# A minibinder against a GIY-YIG nuclease family protein

The surface covered by the binder is a mostly helical face of a GIY-YIG nuclease family protein from Pseudomonadota, possibly one domain of a larger chain. It mixes hydrophobic side chains with glutamates and is bordered by loops.

Target sequence: MYEINNLIALEKELRKTMRTEYVNFFSAHDYTKESKLVTSREVRSLDDADAIYYGTGLYVIMSDYRLEVNKCSMTIDGLKAIYRGHCYTVKNRLKSHLFNDNYRSYLSEKEVRYDVCMKLDDKNGINICDEPYSDYRWMVVTHKMKGSSKIMREQAEIAFDEVFGRPLGSREAGRLDV

Starting binder, 64 residues: MSEKEKELIKQIQEINKKIVKRGKITIEDVRKLARLLFALVIDGDGDENNVSAYYKNLEDLLSQ

A model of the two together, with the target as the first chain:
Amino acid sequence: MYEINNLIALEKELRKTMRTEYVNFFSAHDYTKESKLVTSREVRSLDDADAIYYGTGLYVIMSDYRLEVNKCSMTIDGLKAIYRGHCYTVKNRLKSHLFNDNYRSYLSEKEVRYDVCMKLDDKNGINICDEPYSDYRWMVVTHKMKGSSKIMREQAEIAFDEVFGRPLGSREAGRLDV
Amino acid sequence: MSEKEKELIKQIQEINKKIVKRGKITIEDVRKLARLLFALVIDGDGDENNVSAYYKNLEDLLSQ
């Protein structure tokens, strides 16, 4: 049996250790090269999104949309991170962020997932085939995290923001929905 | 299962055995387990059910 103060300390150590490992990972990772676990893909249409990793992970949406006001330091080929998130089904989540009116129509009968999308221009989710977004470049970066817990992915979000800064369209890292 | 993944799982199992024998979990145990679970996600290419099971066991120990 553990005292409550010991349990609090153990939980803090778990979160701190996971966060530290992800800080080290993000600080050291070379995003100009693809790897087994980290892939990047430019996206212009739903067909392009079919090759995106389906499973569990942390994903990043990259773009040159609003580049001058985007303070995130994660940069690939002139694009900056504009959103980061995590989920169990990265491909589907990215489709809902970037092709929302098609994806929203498909999911309207199942409920619930569309209110957790990137907020740009007072919209939840966008369609990058529509103006003004079609005038810009869009890339997705996926970090495969098979078997990861929600706590681990939350610490990865916090670590991402610690290393690169919070992307323009993202909410505060590690927060539980209240 | 890769040799890297097997070695990581072996280390997790050894720490879990020590926790059971002592009857309590320490800060050092949590640090080591968290690093090993991180390594399974990054370096492992095995069954994601195995990774989830070891993480769930750690969560259960912390919830007692």

Nothing was measured in the lab: the structures and the outcomes were all computed.

The binder's second helix lay along the target's A9 to Y22 and reached L37 and M145. Its third helix met the target's L10, M18 and the loop around G147 and S149. Each variant was made from the running best and compared with it.

## I to L at position 27

Introducing I to L at position 27 gave no real shift in predicted binding. Both side chains, in the second helix, rested against the target's A9, L10 and E13, so this patch seemed to accept either shape. A salt bridge also appeared between binder D45 and target K36, without evident benefit. The starting design remained the running best.

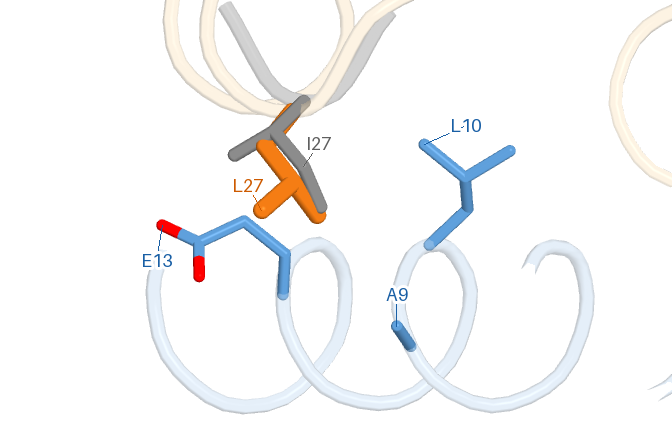
I to L at position 27 beside target A9, L10 and E13, with the old side chain gray, the new one orange and target residues blue. Each close-up shows one of several predicted models, with close polar atoms joined by dashes; the text follows the consensus of the predictions, so the two can differ.

## F to Y at position 38

Carrying F to Y at position 38, the binder was predicted to bind far worse. F38, in the second helix, had lain against the target's E21 and Y22, whereas the variant could not be placed reliably. The added hydroxyl may have been too bulky or too polar for this site. F38 stayed.

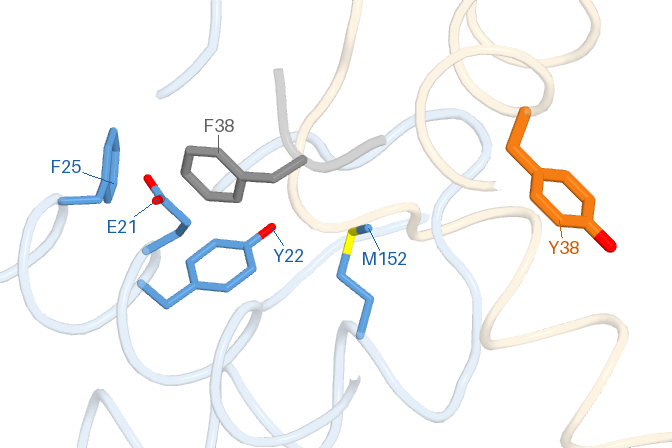
F to Y at position 38, laid onto the earlier pose, with target E21, Y22, F25 and M152.

## Y to L at position 55 and L to V at position 61

Together, Y to L at position 55 and L to V at position 61 greatly destabilized the modelled complex. Both lay in the third helix. Y55 had touched the target's M18 and hydrogen-bonded to S149; leucine kept only a simple contact with S149. V61 grazed target L7, where L61 had made no lasting contact.

Elsewhere, binder V51 left target G147, while binder D47 formed a salt bridge with target K146 and binder E59 engaged target S149 and I151. Losing the ring was a plausible cause, but the substitutions were not separated. Neither was kept.

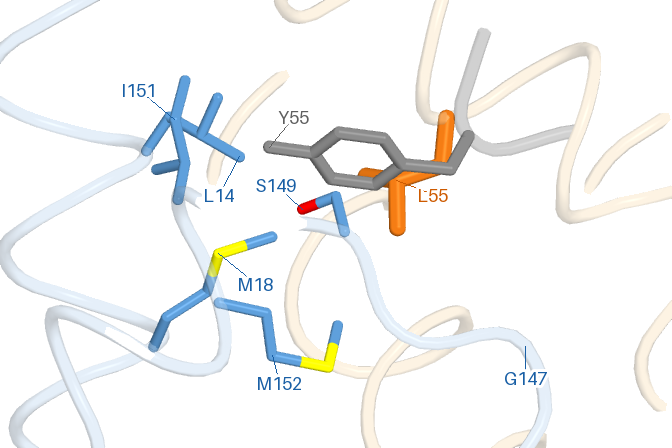
Y to L at position 55 with target L14, M18, G147, S149, I151 and M152.

## I to T at position 42

With I to T at position 42, expected binding stayed about level. Threonine is smaller and more polar than isoleucine but similarly branched, and it preserved the contact with target L37 from the end of the second helix. The running best did not change.

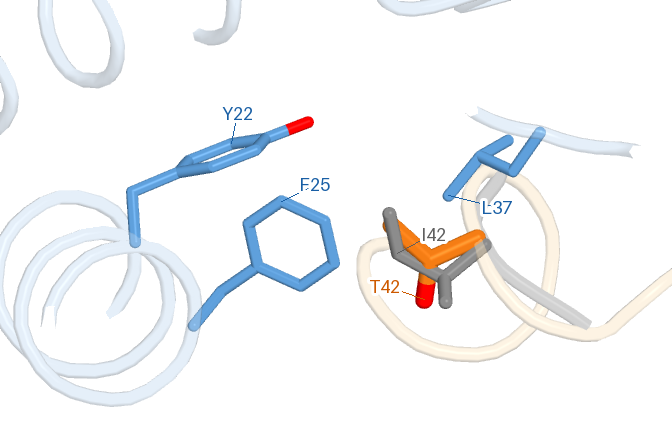
I to T at position 42 with target Y22, F25 and L37.

## F to H at position 38

The binder carrying F to H at position 38 was expected to bind much worse. Phenylalanine's contacts with target E21 and Y22 gave way to an uncertain placement. Histidine is smaller than phenylalanine and tyrosine larger, yet both add polar atoms, suggesting that the site preferred a nonpolar ring. Histidine was discarded.

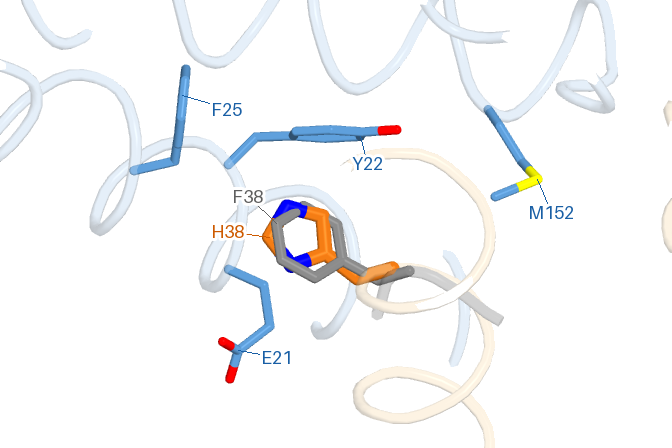
F to H at position 38 with target E21, Y22, F25 and M152.

## V to L at position 41

V to L at position 41 stabilized the predicted complex. Like valine, this second-helix leucine met the target's M145, S148 and M152, and binder S52 now reached target G147. The longer side chain probably filled the space by the methionines more snugly. This variant became the running best.

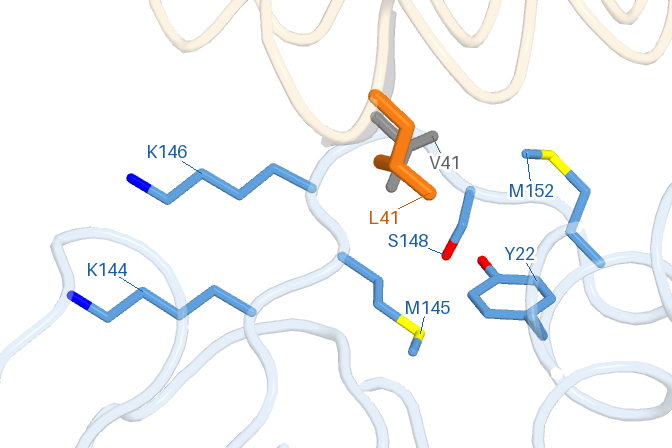
V to L at position 41 with target Y22, K144, M145, K146, S148 and M152.

## I to T at position 42, alongside L41

Introducing I to T at position 42 into the new running best brought a steep decline in predicted binding. In this background I42 leaned on the target's F25, whereas threonine touched target L37 instead. Giving up the aromatic partner may explain why a previously neutral substitution was now costly. I42 was retained.

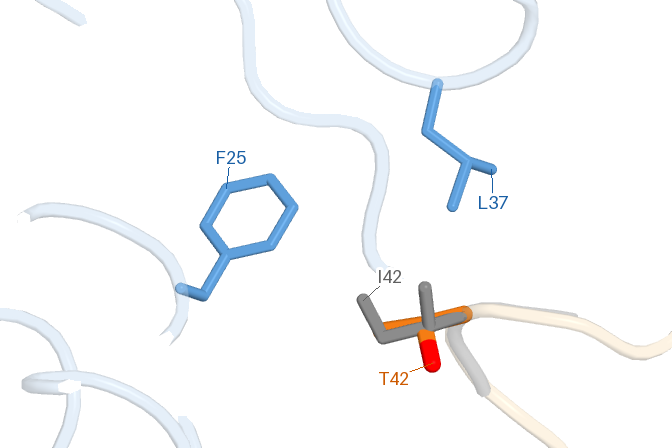
I to T at position 42 with target F25 and L37.

## I to S at position 25 and V to P at position 51

With I to S at position 25 and V to P at position 51, the binder was computed to bind far worse. I25, in a loop, had touched target Y2 and hydrogen-bonded to it through the backbone. V51, in the third helix, had sat against target G147. The variant had no dependable binding arrangement. Serine removes hydrophobic surface and proline can distort a helix, so either could have been responsible. Both were dropped.

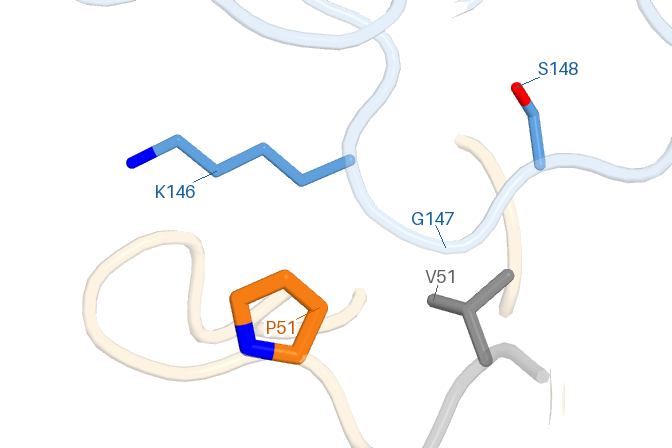
V to P at position 51, laid onto the earlier pose, with target K146, G147 and S148.

## I to T at position 42 and L to M at position 62

Combining I to T at position 42 with L to M at position 62 stabilized the modelled complex. Position 42 again traded target F25 for L37. Near the end of the third helix, L62 had touched target L10, while the longer, flexible methionine reached L10, E11 and L14.

Because threonine alone had been harmful in the same background, the gain probably came from methionine, although it was never tried without T42. Both substitutions entered the running best.

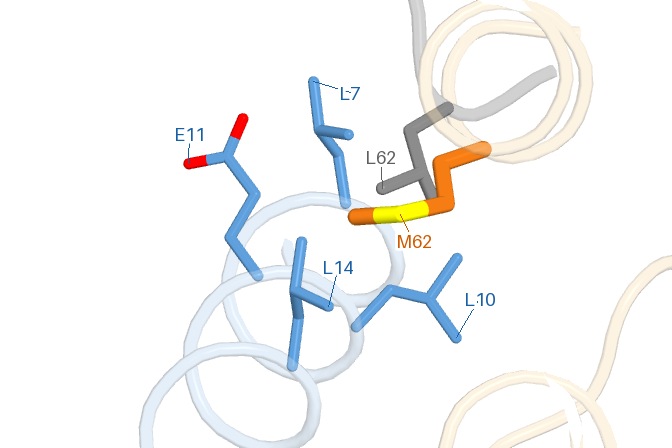
L to M at position 62 with target L7, L10, E11 and L14.

## R to F at position 31 and D to E at position 45

Introducing R to F at position 31 and D to E at position 45 caused a large drop in predicted binding. R31, in the second helix, had formed a salt bridge with target E13, and the loop residue D45 had only brushed target K36. The variant's position on the target was unresolved. Losing the salt bridge seemed the likelier cause, but the pair could not establish that. Neither was carried forward.

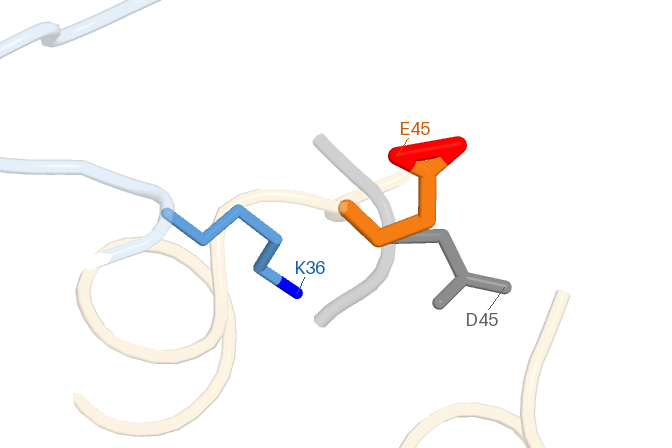
D to E at position 45, laid onto the earlier pose, with target K36.

## R to D at position 31

Carrying R to D at position 31 alone, the binder was predicted to bind much worse. No reliable placement emerged. Aspartate would put a negative charge where arginine had paired with target E13. Both replacements tried here removed the positive charge, supporting the inference that the salt bridge mattered. R31 stayed.

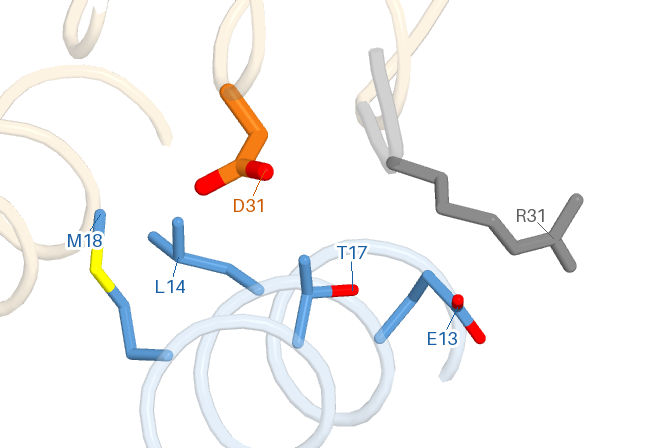
R to D at position 31, laid onto the earlier pose, with target E13, L14, T17 and M18.

## V to D at position 51

V to D at position 51 strongly destabilized the computed complex. Valine had nestled against target G147, while the aspartate variant could not be docked with any certainty. Glycine exposes the target's backbone, and a small nonpolar side chain presumably covered it more easily than a charged one. V51 was kept.

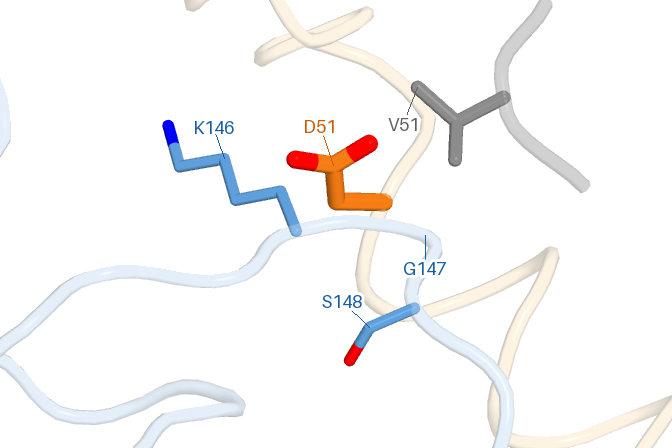
V to D at position 51, laid onto the earlier pose, with target K146, G147 and S148.

## L to I at position 58

Introducing L to I at position 58 sharply lowered expected binding. L58, in the third helix, had only skimmed target L14. Isoleucine made no persistent contact, and binder M62 also lost L14. Branching closer to the backbone may have disturbed the helix, though such modest contact changes did not fully explain the size of the drop. L58 remained.

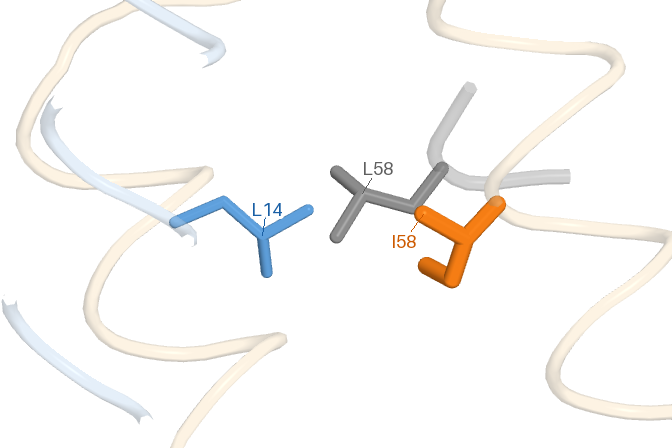
L to I at position 58 with target L14.

## G to K at position 46 and Y to F at position 55

Carrying G to K at position 46 and Y to F at position 55, the binder was predicted to bind like the running best. In the loop, glycine had grazed target K146, and lysine lightly touched target L37 as well. Phenylalanine lost tyrosine's hydrogen bond to target S149, kept its contacts with L14, S149 and M152, and added I151.

Set beside the earlier leucine variant, this suggested that the ring mattered more than the hydroxyl, although both variants carried a second substitution. The running best was unchanged.

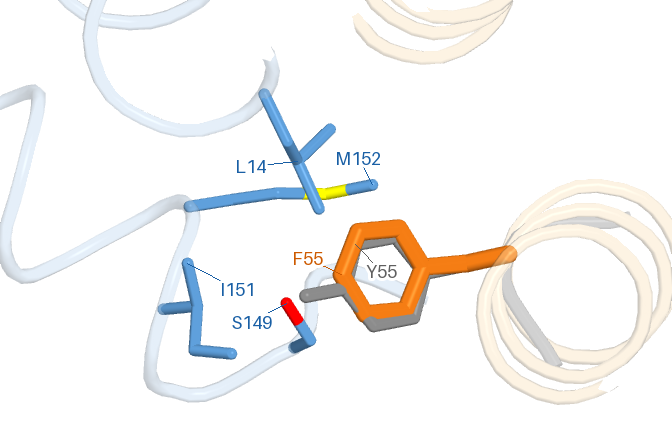
Y to F at position 55 with target L14, S149, I151 and M152.

## L to F at position 37 and V to R at position 51

L to F at position 37 with V to R at position 51 severely destabilized the predicted complex. The binder's L37, in the second helix, had made marginal contact with target M18 and M152, and V51 had covered target G147. The variant found no convincing placement. Both replacements were bulkier and might have crowded the interface, but their effects could not be separated. Neither was adopted.

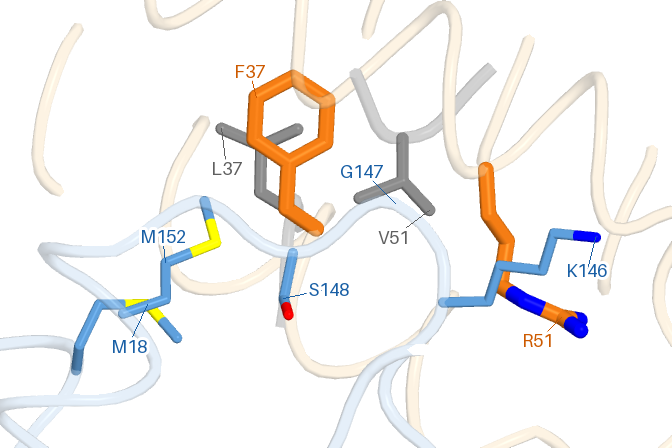
V to R at position 51 and L to F at position 37 with target M18, K146, G147, S148 and M152.

## G to D at position 46

Introducing G to D at position 46 led to a large decline in modelled binding. Glycine had brushed target K146. Aspartate formed a salt bridge with target K144, but binder E48 lost its contact with K146. Since lysine had been tolerated here alongside F55, the problem was probably not simply adding a side chain. Another negative charge may have rearranged an already acidic loop. G46 was kept.

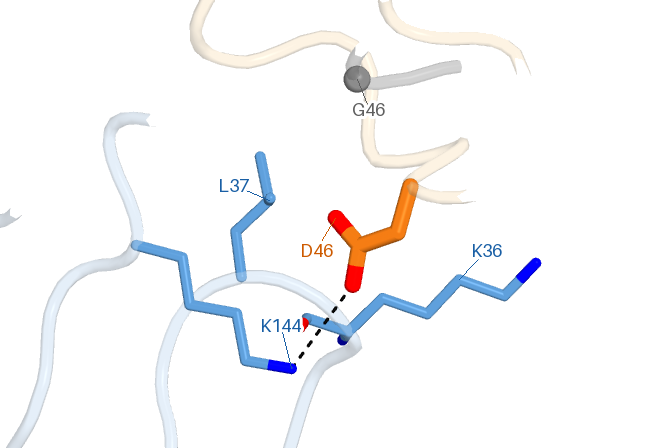
G to D at position 46 with target K36, L37 and K144.

## The final design

The best design carried V to L at position 41, I to T at position 42 and L to M at position 62. It was predicted to bind far better than the starting design, with a confidently modelled interface.

Final sequence: MSEKEKELIKQIQEINKKIVKRGKITIEDVRKLARLLFALLTDGDGDENNVSAYYKNLEDLMSQ

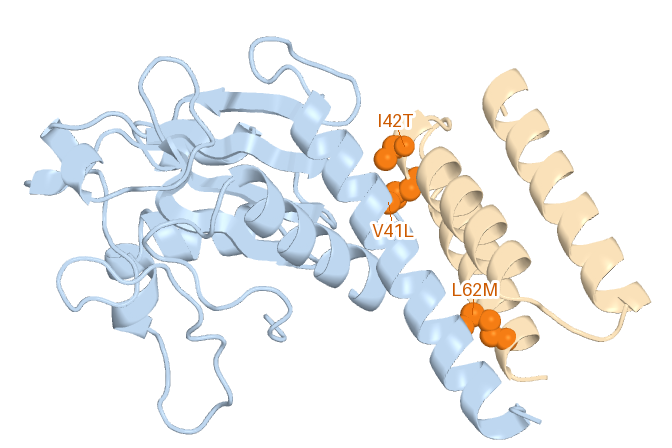
The whole final complex, with the target pale blue, the binder pale orange and the side chains that differ from the start as orange spheres.

## What the target wants from a binder

Along the second helix, the predictions favored arginine at 31 opposite target E13, phenylalanine at 38 against target E21 and Y22, and leucine at 41 beside target M145 and S148. Position 27 accepted isoleucine or leucine, while the effect of threonine at 42 depended on the rest of the binder. Binder V30, A34 and R35 also contacted the target but were never varied.

Along the third helix, they favored a small nonpolar residue at 51 over target G147, probably an aromatic ring at 55, leucine at 58, and methionine at 62 spanning target L10, E11 and L14.

They disfavored polar rings at 38, aspartate at 31, 46 or 51, and isoleucine at 58. A new salt bridge was not in itself enough to improve predicted binding.